# Design review: a minibinder against the flavin reductase RutF

The starting design was a 72-residue helical minibinder that lay with its first two helices against RutF, an NADH-FMN oxidoreductase of the flavin reductase (DIM6/NTAB) family from Alphaproteobacteria.

Target sequence: MGQRRMQGKSLRKRWKVESVQMGDSFTALDFRSACGQFATGVCVVTGMLDNKSPVGVTINSFSSVSLEPPLVLFCLDKNALSFDAFSIASRFAVNILAEDQQALSNNFARQSDDKFADIDYQVTEEGVPVLENCLTVMECRMYAVHDGGDHQIIVGEVSRIRKQREDARPLLYFRGGYNALASD

Starting design: GPSPRSQEWAARMLRLQQEKARRLIENGASDEEKQELIEHVERQLETQGELKTPEQLEAMRQIIAKLKEALQ

Binder helix 1 ran across the target's helical residues F83, D84, S87 and I88, with its own W9 lodged between target K78 and the strand segment V145 to D147. Helix 2 hydrogen-bonded to that strand's backbone through R43 and Q48, and its E36 formed a salt bridge with target R91. All structures and binding effects described here were computed, and none was measured.

## E36S

With E36S, the candidate was a far poorer predicted binder than the starting design. E36 had paired with target R91, and the variant could not be placed reliably. Serine is short and uncharged, so losing that salt bridge was the likely cause.

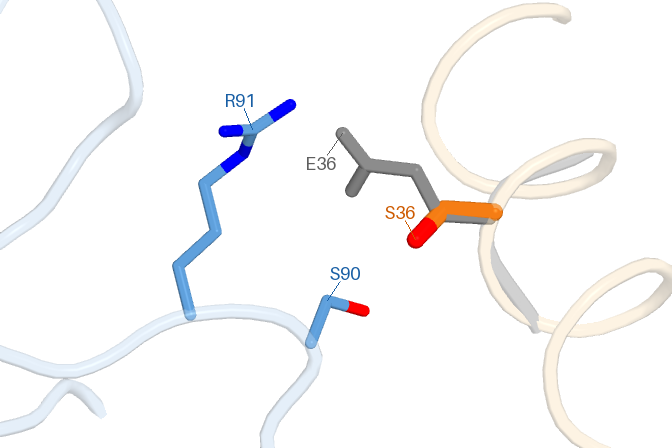
E36S overlaid on the earlier pose near target S90 and R91, with the old side chain gray, the new one orange and target residues blue. Only one of the repeated predictions is pictured each time, with dashes for its possible hydrogen bonds; the text counts only contacts that most of the models share.

## W9T and Q44I

Combining W9T with Q44I reduced predicted binding. The tryptophan had spanned target K78 and V145 to D147 and hydrogen-bonded to Q152, whereas threonine reached only K78 and F83. I44 settled against target V145, but apparently could not make up for the missing ring.

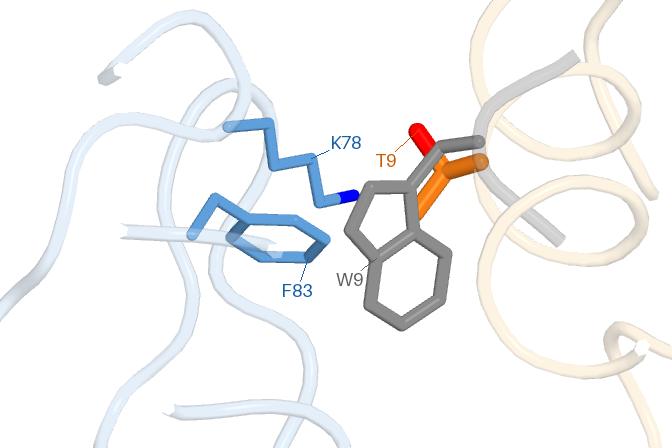
W9T near target K78 and F83, with the old binder overlaid on the new pose.

## L16R and E33H

The calculation strongly disfavored L16R with E33H. L16 had rested against target D84, and E33 had hydrogen-bonded to target N51. Arginine might seem a good partner for that aspartate, but no dependable binding arrangement emerged, and neither replacement could be singled out.

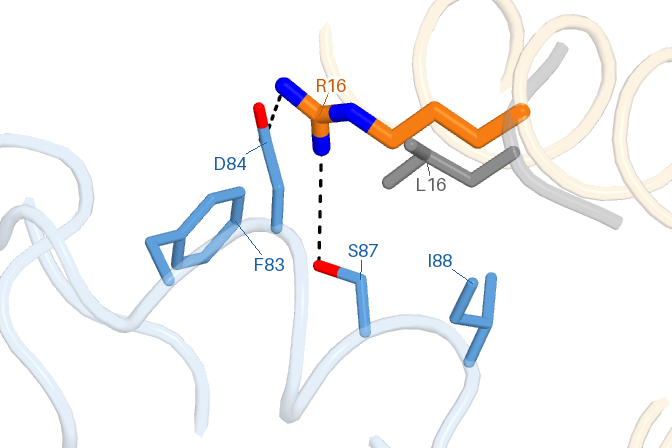
L16R near target F83, D84, S87 and I88.

## Q48F

The Q48F candidate was predicted to bind far worse. Glutamine had hydrogen-bonded to the backbone of target V145, which a phenylalanine side chain cannot do. The variant's placement was uncertain, but a bulky nonpolar ring probably suited this polar strand edge poorly.

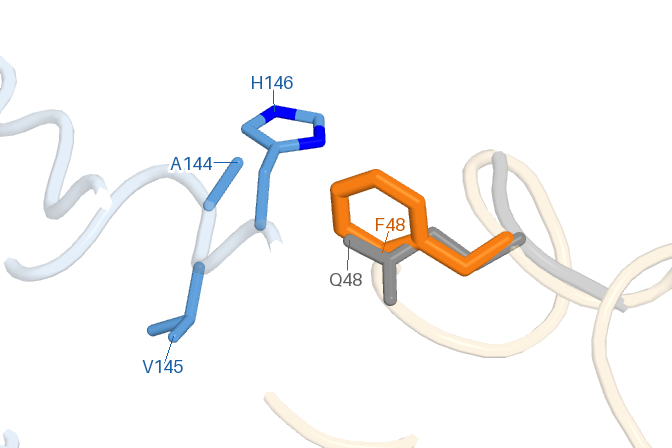
Q48F overlaid on the earlier pose near target A144, V145 and H146.

## R5Q, T53S, E58A and Q72N

Predicted binding was essentially unchanged by R5Q, T53S, E58A and Q72N. Q5 lay against target G149 as the arginine had, and the other positions made no lasting contact before or after. The replacements were not kept.

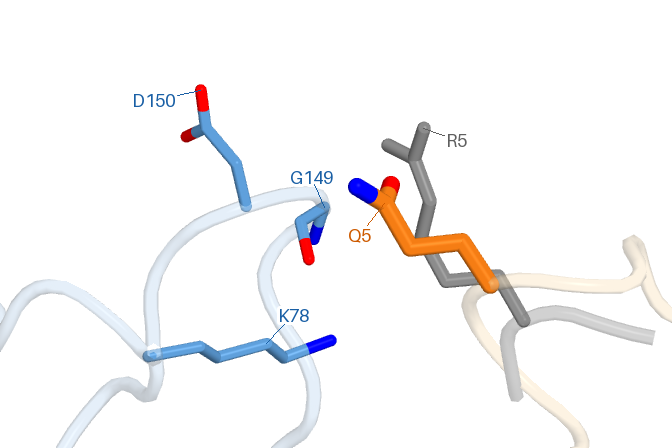
R5Q near target K78, G149 and D150.

## R5K, L16K, Q17E and R23M

Together, R5K, L16K, Q17E and R23M gave a poorer predicted binder. K16 lay against target D84 and I88, while K5 and E17 only grazed the surface. Methionine could not preserve the salt bridge from R23 to target D50, and binder Q48 lost its backbone hydrogen bond. Either loss could have contributed. The starting design remained the current lead.

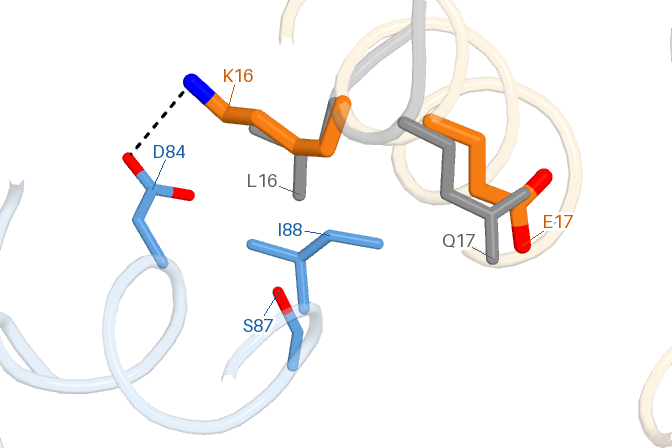
L16K and Q17E near target D84, S87 and I88.

## Q48E

The Q48E candidate was predicted to bind far better and became the current lead. Glutamate gave up the bond to the target's V145 backbone, instead lying against H146 and hydrogen-bonding to it. A carboxylate is a strong acceptor for a histidine donor, which may explain the gain. Helix 2 also made new contacts, through R43 with target A144 and through T47 with target H146.

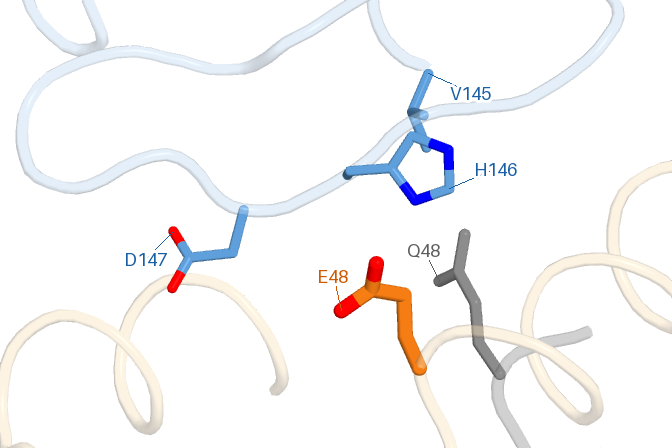
Q48E near target V145, H146 and D147.

## R5K, E33A, H40R and R43A

Predicted binding was sharply reduced by R5K, E33A, H40R and R43A, and the complex could not be modelled with confidence. R43 had hydrogen-bonded to target Y143, which alanine's methyl group cannot do, and H40R put a long charged side chain where histidine had met target V145. Both were plausible causes, though neither was tested alone.

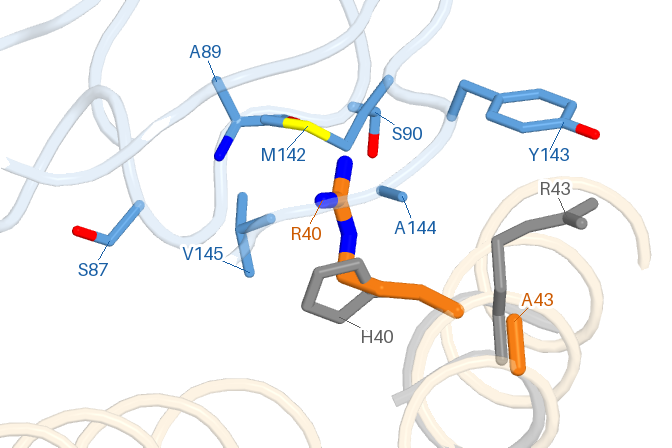
H40R and R43A overlaid on the earlier pose near target S87 and M142 to V145.

## R12F and E36Y

R12F with E36Y made a far poorer predicted binder, with no trustworthy placement. R12 had engaged the target's K78 backbone, F83 ring and D84 carboxylate, while E36 had paired with target R91. The aromatic replacements removed complementary charges from both helices, which probably accounted for the result.

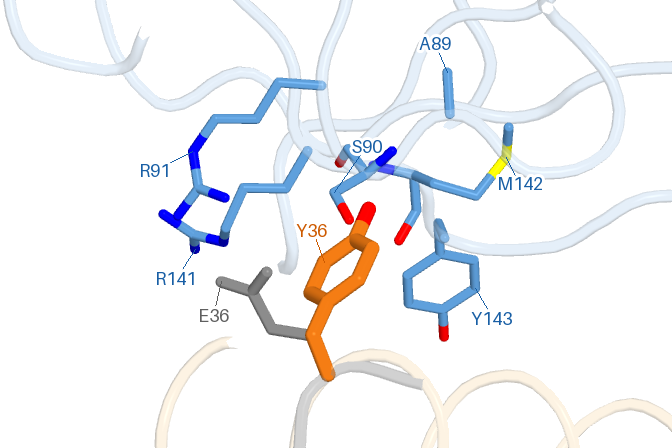
E36Y overlaid on the earlier pose near target R91, R141 and Y143.

## H40L and L57K

The calculation favored H40L with L57K, and both were carried into the current lead. Histidine had touched target V145, whereas leucine nestled against M142 and A144, a nonpolar patch suited to an aliphatic side chain. Position 57 on helix 3 had no persistent target contact, so L40 was the likelier contributor, although it was not isolated.

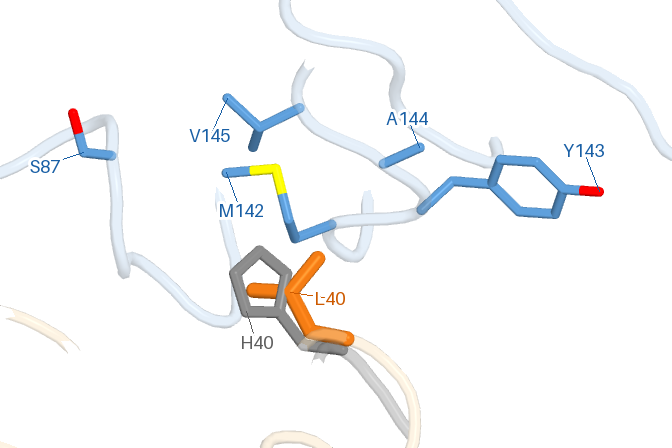
H40L near target M142, A144 and V145.

## R5M and T47I

The candidate carrying R5M and T47I was predicted to bind worse. M5 still met target G149 and D150, and I47 still met target H146. Elsewhere, binder Q44 gained a hydrogen bond to the target's V145 backbone, while L51 lost contact with target D147. These mixed changes did not clearly explain the decline.

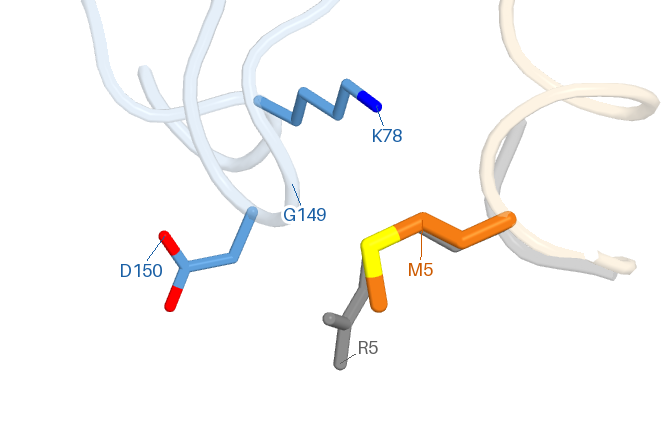
R5M near target K78, G149 and D150.

## Q44Y

Q44Y reduced predicted binding. Tyrosine merely brushed target V145, as glutamine had, so the larger ring added no evident interaction. The contacts did not show why it fared worse.

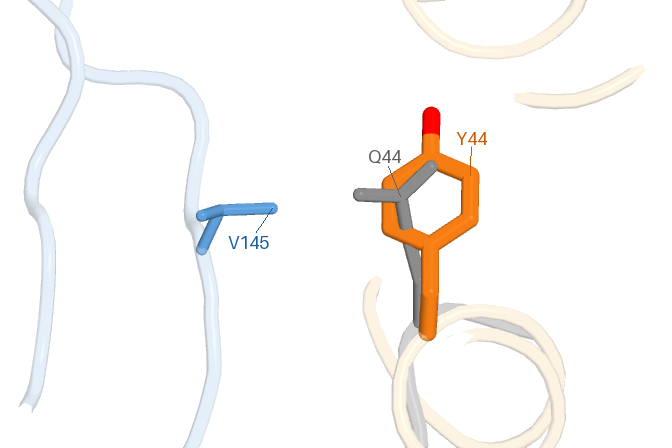
Q44Y near target V145.

## E8R, L40H, E48Q and Q72N

The set E8R, L40H, E48Q and Q72N was strongly disfavored by the calculation. H40 kept target M142 but lost A144. Q48 hydrogen-bonded to both target H146 and the V145 backbone, yet binder T47 and L51 lost their contacts with that strand. Positions 8 and 72 remained outside the interface, so reversing the earlier replacements at 40 and 48 was the probable cause.

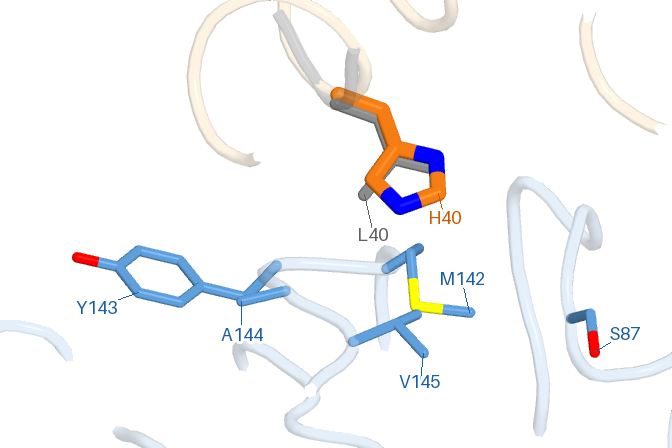
L40H near target M142, A144 and V145.

## L16M and R43I

With L16M and R43I, predicted binding was greatly reduced. M16 retained leucine's contacts with target D84 and I88. I43 still lay against target Y143 and A144 but could not donate arginine's hydrogen bond to the Y143 backbone. The binder shifted, and its R5 and S6 lost their contacts, suggesting that this bond had helped hold it in register.

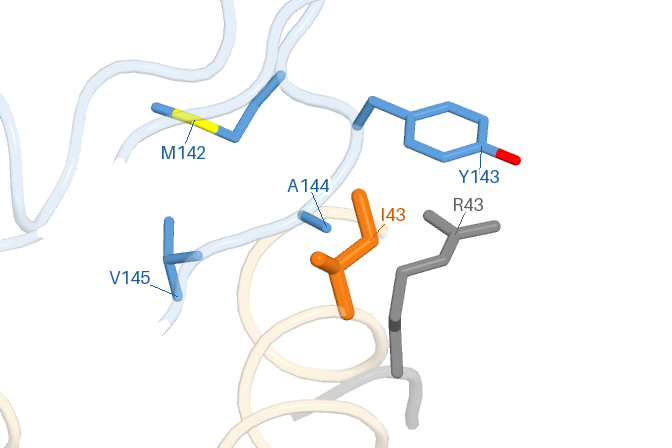
R43I near target M142 to V145.

## R12E, K20L, E32Q and L51V

R12E, K20L, E32Q and L51V yielded a poorer predicted binder. E12 put a negative charge beside target D84 in place of a salt bridge. L20 still touched target I88 but lost lysine's hydrogen bonds to that residue's backbone and to S90. Q32 gave up a salt bridge with target R91, and the shorter V51 scarcely reached target D147. Any of these could have mattered.

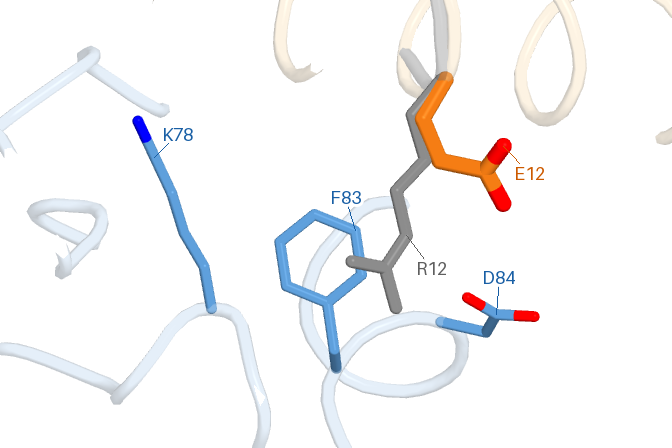
R12E near target K78, F83 and D84.

## R5N, M13Q, L40F and E48Q

The calculation disfavored the combination of R5N, M13Q, L40F and E48Q. F40 spread across target M142 to V145, and Q13 hydrogen-bonded to target S87 and Q152. However, N5 lost target G149 and D150, and the return to Q48 again coincided with binder T47 leaving target H146. The new contacts apparently did not offset such losses.

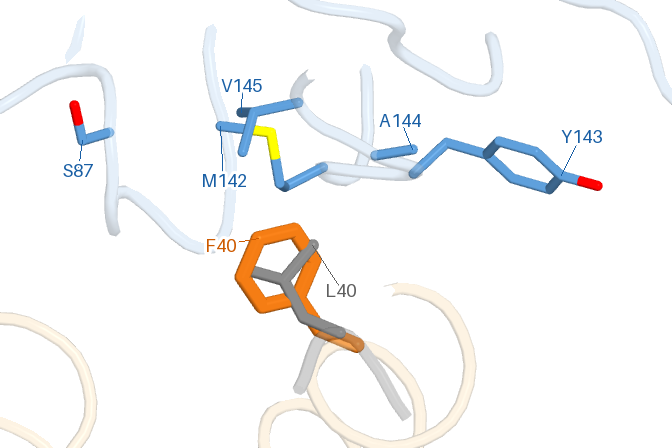
L40F near target S87 and M142 to V145.

## R5K

On its own, R5K left predicted binding about the same and was not adopted. Lysine lost target G149 but kept a positive charge beside D150. This suggested that R5K had not driven the declines in the earlier candidates containing it.

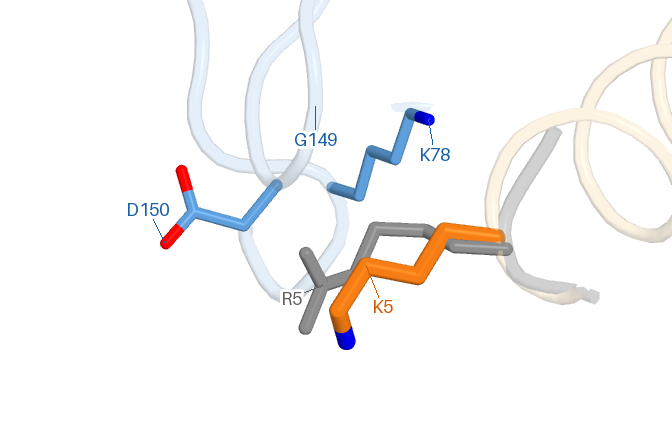
R5K near target K78, G149 and D150.

## E8R, Q17Y, E50H and Q62E

Predicted binding was improved by E8R, Q17Y, E50H and Q62E, and this candidate became the current lead. Q17 had only skimmed target I88, whereas tyrosine rested against it, offering a broad ring to a nonpolar side chain. The other replacements made no sustained target contact. Y17 was therefore the most direct explanation, but effects of the altered charges could not be excluded.

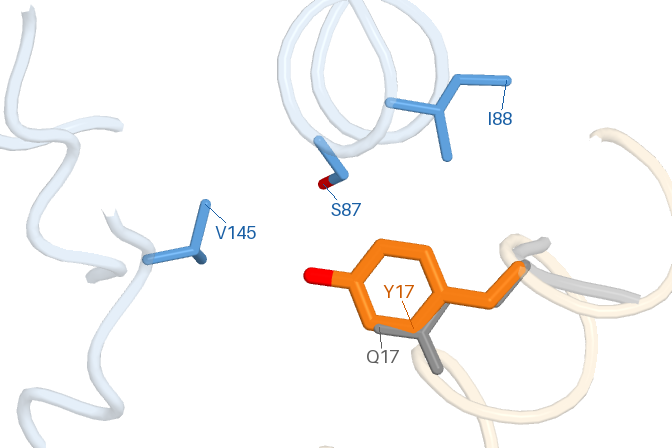
Q17Y near target S87, I88 and V145.

## The final design

The best design carried E8R, Q17Y, H40L, Q48E, E50H, L57K and Q62E. It was a far better predicted binder than the starting design, and its interface was modelled with confidence.

Final sequence: GPSPRSQRWAARMLRLYQEKARRLIENGASDEEKQELIELVERQLETEGHLKTPEQKEAMREIIAKLKEALQ

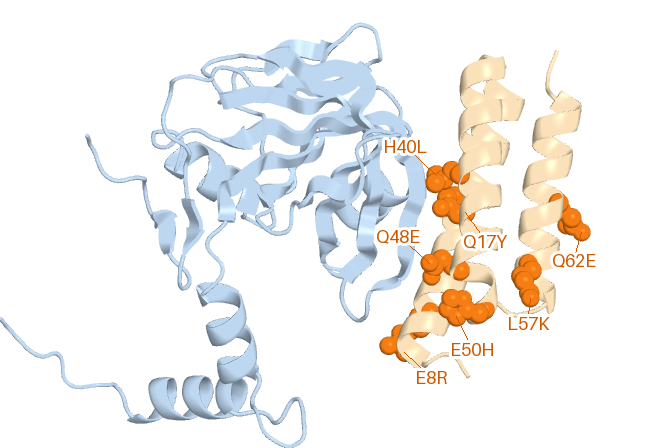
The final complex, with the target pale blue, the binder pale orange and side chains that differ from the start shown as orange spheres.

## What this target wants from a binder

On binder helix 2, the predictions favored glutamate at 48 facing target H146, the only gain traced to a single replacement. They also favored glutamate at 36 opposite target R91. Combined replacements pointed to arginine at 43 for the target's Y143 backbone and leucine at 40 for its M142 and A144 patch.

On helix 1, the support likewise came from combinations. The favored designs had tryptophan at 9 against the target strand, arginines at 12 and 23 for target D84 and D50, and tyrosine at 17 and lysine at 20 around target I88. Binder position 5 tolerated lysine or glutamine.

The predictions argued against removing salt bridges, placing an acid beside target D84, shrinking binder W9, putting tyrosine at 44, or using nonpolar side chains at 43 and 48. They favored adding nonpolar contact where the target was itself nonpolar, with the surrounding charged anchors kept in place.